Interviewer: The binder covers a mostly helical surface of a bacterial HAD family hydrolase, where hydrophobic patches lie among charged side chains.

The target is: MEGKVSVTRAVFFDWFNTLALFDPPREALHSQAFLESGINVPPGELKRGLLIADRGWFEENARSRVEERGPEEQLEIGIRYEETVLAGAGIKTDRETLLKVLKQMQRLYKGVTFVLFEDVLDVLKTLTQQGLILGLLTNVNEDMDAICRRLGLEPYLNFVVTSREVGADKPSSPIFLAALERAGVDASEAVHVGDQYKMDVVGARGVGISPILIDRYNLYPEVADCPRIRVLSEIEKYLYPSP

The starting minibinder is: RRRSDDEFDEDLDELFELFLEDDGDDPDFRFFVSDDDDDDEDDRYRGLIAYLFYYYYGLISRYI

Modelled complex:
Amino acid sequence: MEGKVSVTRAVFFDWFNTLALFDPPREALHSQAFLESGINVPPGELKRGLLIADRGWFEENARSRVEERGPEEQLEIGIRYEETVLAGAGIKTDRETLLKVLKQMQRLYKGVTFVLFEDVLDVLKTLTQQGLILGLLTNVNEDMDAICRRLGLEPYLNFVVTSREVGADKPSSPIFLAALERAGVDASEAVHVGDQYKMDVVGARGVGISPILIDRYNLYPEVADCPRIRVLSEIEKYLYPSP
Amino acid sequence: RRRSDDEFDEDLDELFELFLEDDGDDPDFRFFVSDDDDDDEDDRYRGLIAYLFYYYYGLISRYI
């Protein structure tokens, strides 16, 4: 049995809520959109609703891409998304107010950019110095090269694999298999870190990659079937077998 | 269950009015909803919904 313990050689990362977040923060902009629509809800009360609403968005995209649907369906999905965000804070409202929220969202998210979580660059530098192969795996449908250069990730990331490139989203296997191929490692030698249980934990496990759930907002305290970290620096204790 | 077409048109009219009050001079708004010769109302409404979705929902589609 001792000859079956694998040493970690590669670490794969999800993008949003793992390495990066919106600037200004999403909960602040949503709180402002609600306020301008007549609903006073603090940003801190929106984190759970946003997570639940994101799950609904991923489920809709799994049925068919939301951006390719007709405008009536898109509007209903957007209304339902914001209704879900509010429901997570215990708030119900009417359709007229939800339309105002959607309008304010469009305006307030003009000019939003990405920033890294403050722990990211130091951790990636440390892992690079340890000789680990680092990759970004994301359901992003855009070219990530310019964003990664702007944010200082380029010296540390050996590769980026996107859903656009492989034609399929997490949790399906193609993106994980592409990452293993680029890293030149077996699945047992790789770890995948992400913030979405189904996309990242179930997806990675499905191809034999060891998952780590990063839960920056403490929204998954019940998860016990994989390592759960709150900040990226905690990753190191799960990369190497203990005696 | 889906709403009737009249309810969707009412939603679109309300959104259009909200955007005109705040964004009527915005060149991005005008770009998305500028076609007034269109005999097909669906193209106008597609522009408005595309404008509504462009920033946040476009960001989450592309990056989350």

What is the evidence here?

Designer: Structures and outcomes are computed rather than measured, with each change's effect inferred from the predicted interface. Every design alters the best binder so far, the baseline.

Interviewer: Take F8K, Y51S and S61E. F8 touches target P71, E72 and L75, Y51 hydrogen-bonds to target Q106, and S61 grazes the surface. Is predicted binding diminished?

Designer: Yes, diminished. K8 pairs with target E72, E61 pairs with target R65, and S51 keeps its hydrogen bond. These polar contacts probably cannot repay the packing lost with two rings.

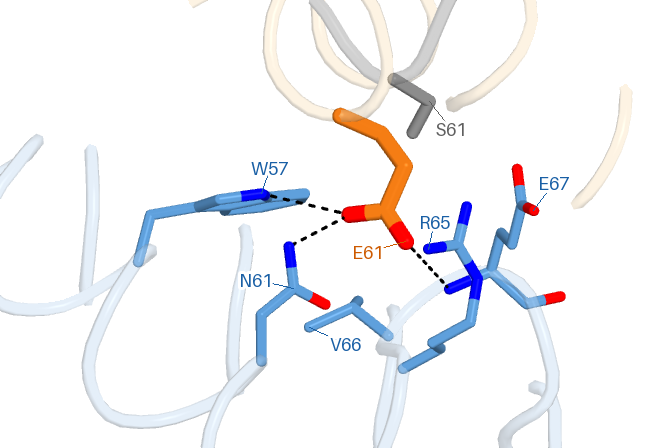
S61E beside target W57, N61, R65 and E67, with the old side chain gray, the new orange and target residues blue. Dashes in these pictures mark polar contacts in a single prediction; the text goes by what most predictions agree on, which may be fewer bonds.

Interviewer: E14 lies against target L99, near the like-charged E96, and D26 pairs with target K110. Do E14R and D26S favor or disfavor binding?

Designer: Neither, by prediction, so the baseline stays. R14 gains a salt bridge to target E96 while S26 loses one, and the two may cancel.

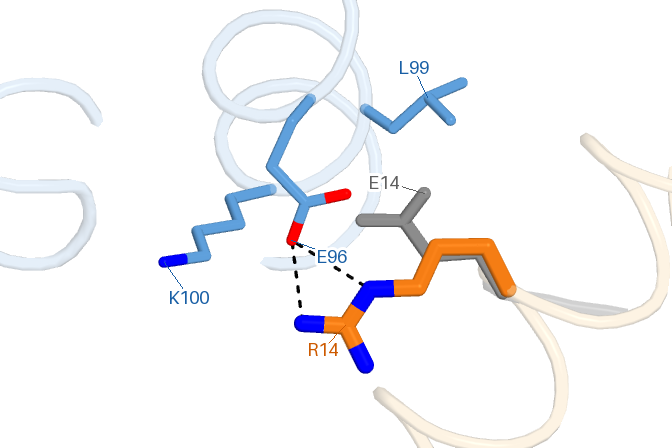
E14R with target E96, L99 and K100.

Interviewer: L15 and F53 both cover target L75, also reaching L99 and Q74 respectively, and D26 has its salt bridge. What's the verdict on L15S, D26Q and F53D?

Designer: Unfavorable: much weaker predicted binding, with no reliable pose. Replacing two hydrophobic side chains with polar ones plausibly undoes the packing around target L75.

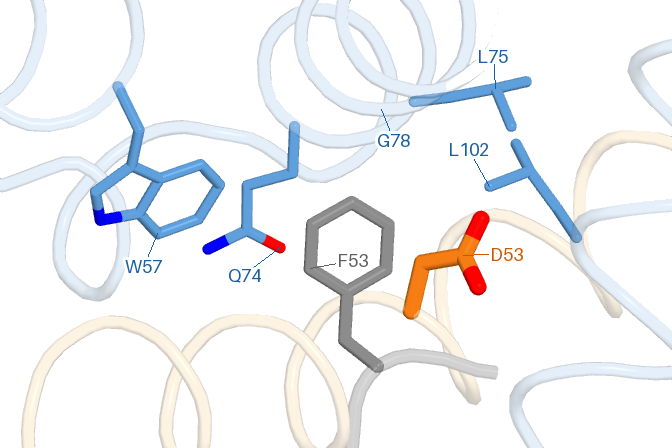
F53D with target W57, Q74 and L75.

Interviewer: R2 pairs with target E72, E14 neighbors target E96, and Y63 rests among target F114, V140 and M144. How does a design with R2M, E14R and Y63F fare?

Designer: About equally in the prediction, so it isn't kept. M2 loses a salt bridge and R14 gains one. F63 keeps the same neighbors, suggesting the hydroxyl adds little.

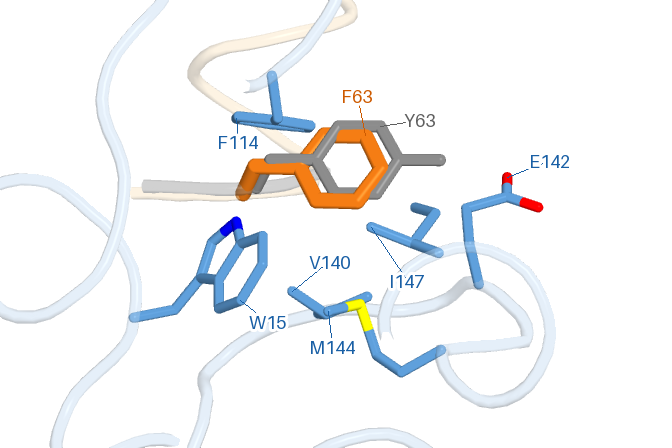
Y63F with target F114, V140 and M144.

Interviewer: Consider Y51M, Y55F and Y63W. Y51 meets target Q106, Y55 spans target Q106, Y109 and K110, and Y63 sits by target F114. Is binding diminished?

Designer: Yes, greatly, the prediction says. No dependable pose emerges to explain it, though tryptophan may be too bulky, or the lost hydroxyls may matter.

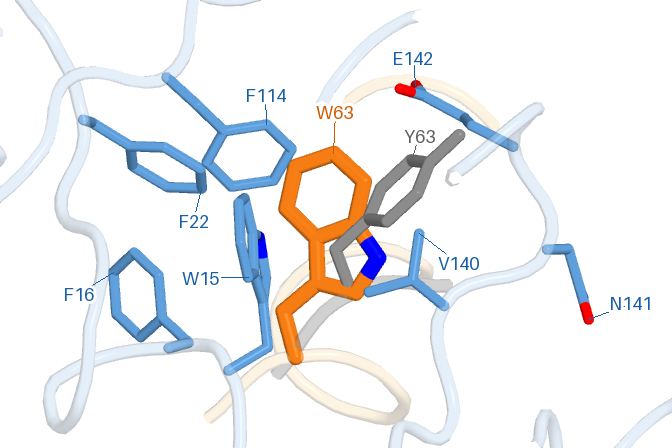
Y63W with target W15, F114 and V140.

Interviewer: D23 pairs with target K103, Y51 bonds to target Q106, and binder Y57 nestles against target W57, Y81 and L102, hydrogen-bonding to E82. Do D23P, Y51F and Y57L favor binding?

Designer: They are predicted to disfavor it. All three polar contacts go, and L57 touches only target W57 and G78. Proline may also strain the first helix, so blame can't be assigned.

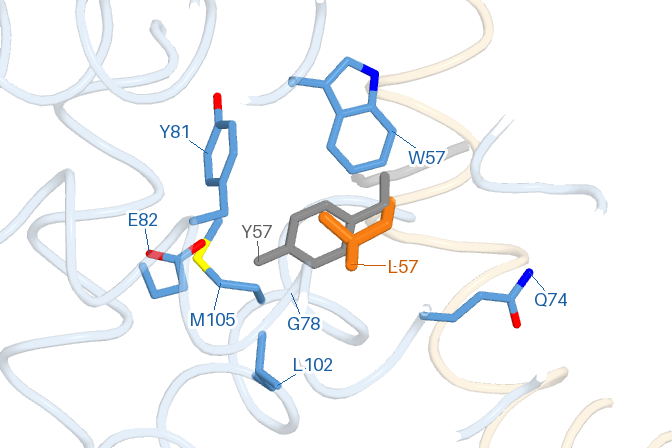
Y57L with target W57, G78, Y81 and E82.

Interviewer: What's the verdict on F53E and I60V? F53 leans on target Q74 and L75, and I60 on target W57 and Y81.

Designer: Unfavorable: far weaker computed binding, and the binder's placement becomes uncertain. Burying a charge where a ring sat is a likely cost.

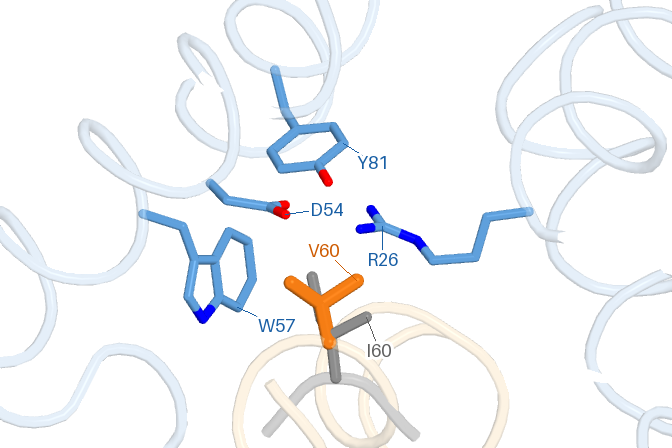
I60V with target R26, W57 and Y81.

Interviewer: L15 contacts target L75 and L99, and the terminal I64 contacts target F16, F22 and F58. How do L15Y and I64T fare?

Designer: Far worse, as modelled. Without a trustworthy pose, I can't separate possible crowding by tyrosine from lost hydrophobic contact at the tail.

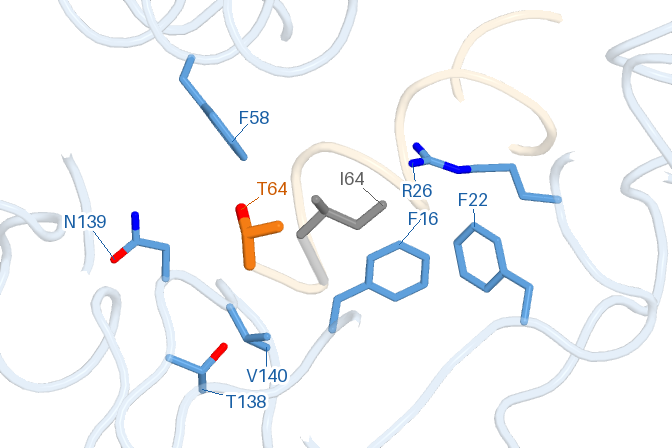
I64T laid onto the baseline's pose, with target F16, F22 and F58.

Interviewer: Now D28S, Y55W and Y56F. D28 and Y55 both meet target K110, while Y56 hydrogen-bonds to target R26 and Y81 amid extensive packing. Is predicted binding diminished?

Designer: Yes. S28 loses a salt bridge, W55 leaves target Q106, and F56 touches target W57 and Y81 without hydrogen bonds. Lost polar anchoring may contribute.

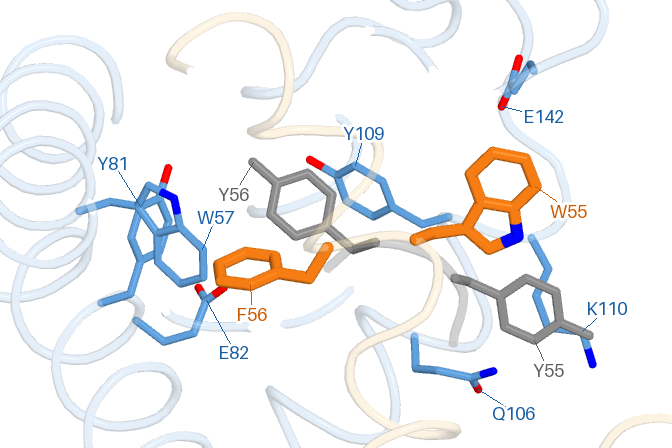
Y56F and Y55W with target W57, Y81, Y109 and K110.

Interviewer: L18 lies along target K100 and K103, R46 on target P71, and F53 on target Q74 and L75. Do L18N, R46Q and F53Y favor or disfavor binding?

Designer: They strongly disfavor predicted binding, leaving no credible pose. Position 53 may reject even a hydroxyl, though asparagine could also forfeit packing against the lysines' carbon chains.

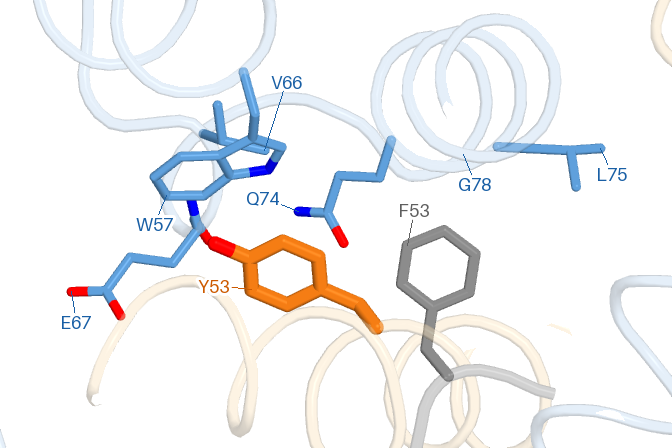
F53Y with target W57, Q74 and L75.

Interviewer: E14 sits near target E96, Y45 only brushes target P71, and I64 meets the target's phenylalanine cluster. What's the verdict on E14F, Y45H and I64S?

Designer: Favorable: stronger predicted binding, and this becomes the baseline. F14 spreads over target E96, L99 and K100, and H45 settles on target P71. S64 retains target F58 and makes a backbone hydrogen bond to target K170, while binder I60 takes over target F16 and F22. Relieved repulsion and new packing may both help.

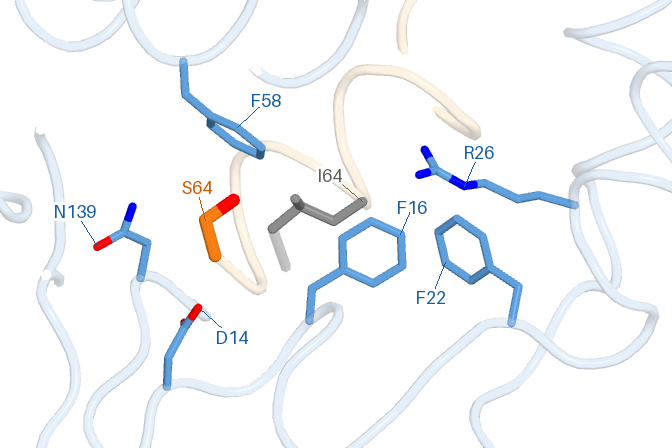
I64S with target F16, F22 and F58.

Interviewer: Y56 bonds to target R26 and Y81, L59 touches target F22, and I60 touches target F16, F22, W57 and Y81. How do Y56W, L59R and I60V fare against this baseline?

Designer: About equally by prediction, so they aren't kept. W56 loses those hydrogen bonds and V60 packs less widely. R59 may compensate by pairing with target E142 and bonding to the target backbone at Y109 and K110.

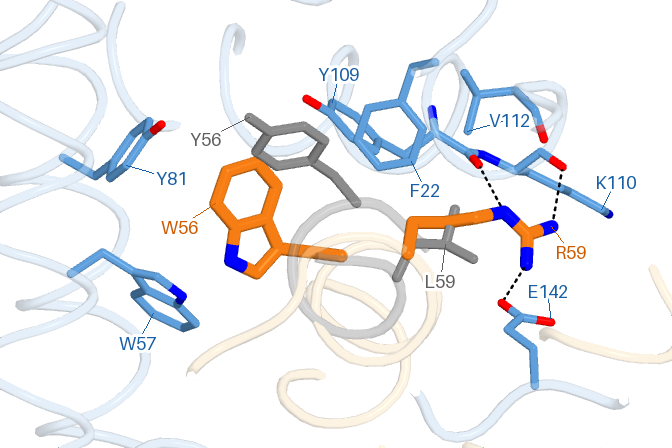
Y56W and L59R with target Y81, Y109, K110 and E142.

Interviewer: D23 pairs with target K103, F53 now rests on target W57 and Q74, and Y55 on target Q106, Y109 and K110. Is binding diminished with D23K, F53H and Y55F?

Designer: Yes, the predicted loss is large, and the pose is unresolved. Lysine could repel target K103, and histidine may be too polar for position 53.

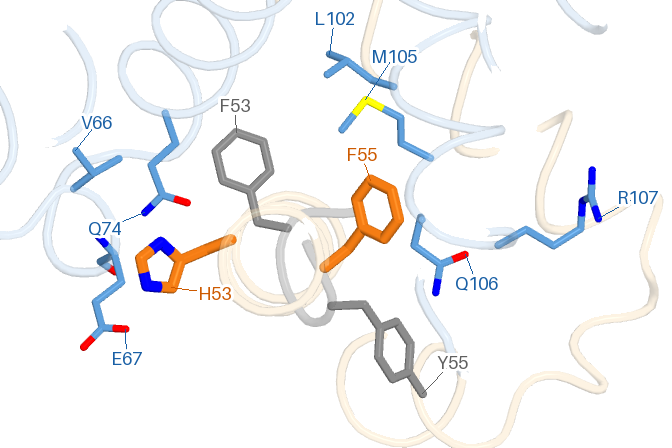
F53H and Y55F laid onto the baseline's pose, with target Q74, L102 and Q106.

Interviewer: I49 touches target P71, Q74 and L75. Binder Y57 bonds to target G78 and E82 and contacts target W57, Y81, L102 and M105. Do I49M and Y57L favor or disfavor binding?

Designer: They favor it in the prediction, and both join the baseline. M49 keeps the same partners, while L57 holds target W57 and Y81 without hydrogen bonds. The contacts don't explain the gain, and Y57L also appears in an earlier losing design, so its context may matter.

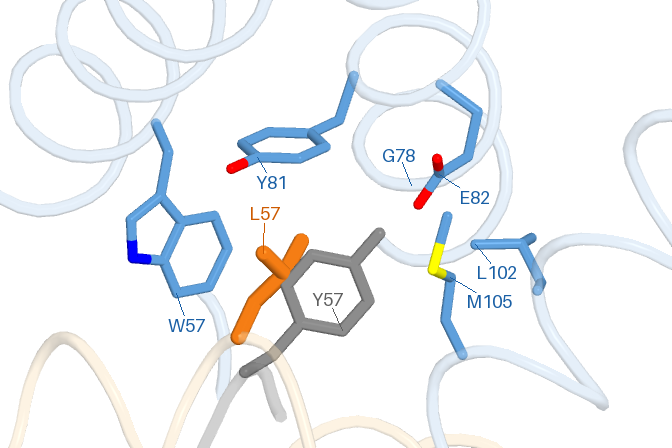
Y57L with target W57, Y81, E82 and M105.

Interviewer: Y51 and Y55 both lie against target Q106, and Y55 also against target K110. What's the verdict on Y51F and Y55F?

Designer: Unfavorable: weaker predicted binding. Both rings keep their partners, so the hydroxyls seem useful in a way these contacts don't reveal.

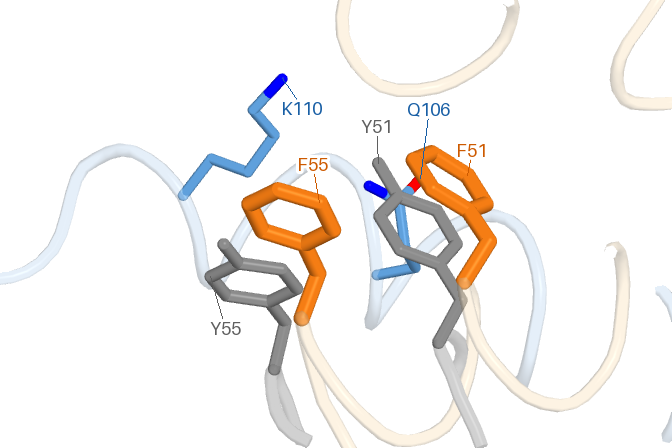
Y55F and Y51F with target Q106 and K110.

Interviewer: Which design is best overall?

Designer: The one carrying E14F, Y45H, I49M, Y57L and I64S, predicted to bind far better than the start, with a confidently modelled interface.

Its sequence is: RRRSDDEFDEDLDFLFELFLEDDGDDPDFRFFVSDDDDDDEDDRHRGLMAYLFYYYLGLISRYS

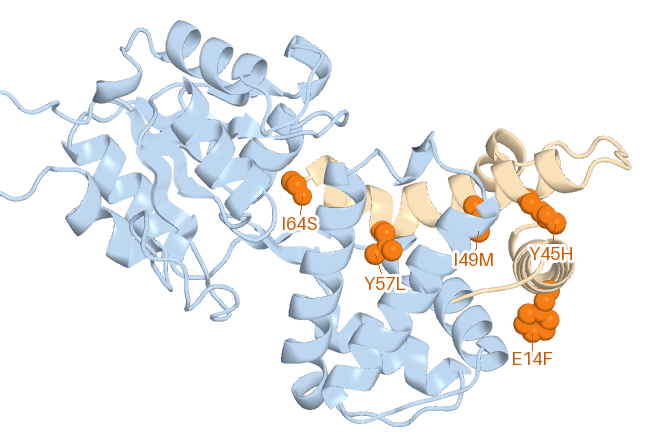
The final complex, target pale blue and binder pale orange, with side chains that differ from the start as orange spheres.

Interviewer: What does this target want from a binder?

Designer: Since the changes come in groups, single-position lessons are inferences. The predictions favor a hydrophobic face on the binder's third helix: M49 by target P71 and L75, F53 and L57 against target W57, I60 among the target's phenylalanines, and tyrosine or phenylalanine at 63. A small polar residue suits 64 when I60 covers that cluster. On the first helix, they favor nonpolar F8, F14 and L18, with binder acids such as D11, D23 and D28 facing target R95, K103 and K110.

They also favor keeping L15, Y51, F53 and Y55, since every design that replaces one does worse. Above all, avoid charged or more polar side chains at 53, and don't expect new salt bridges to make up for lost hydrophobic packing.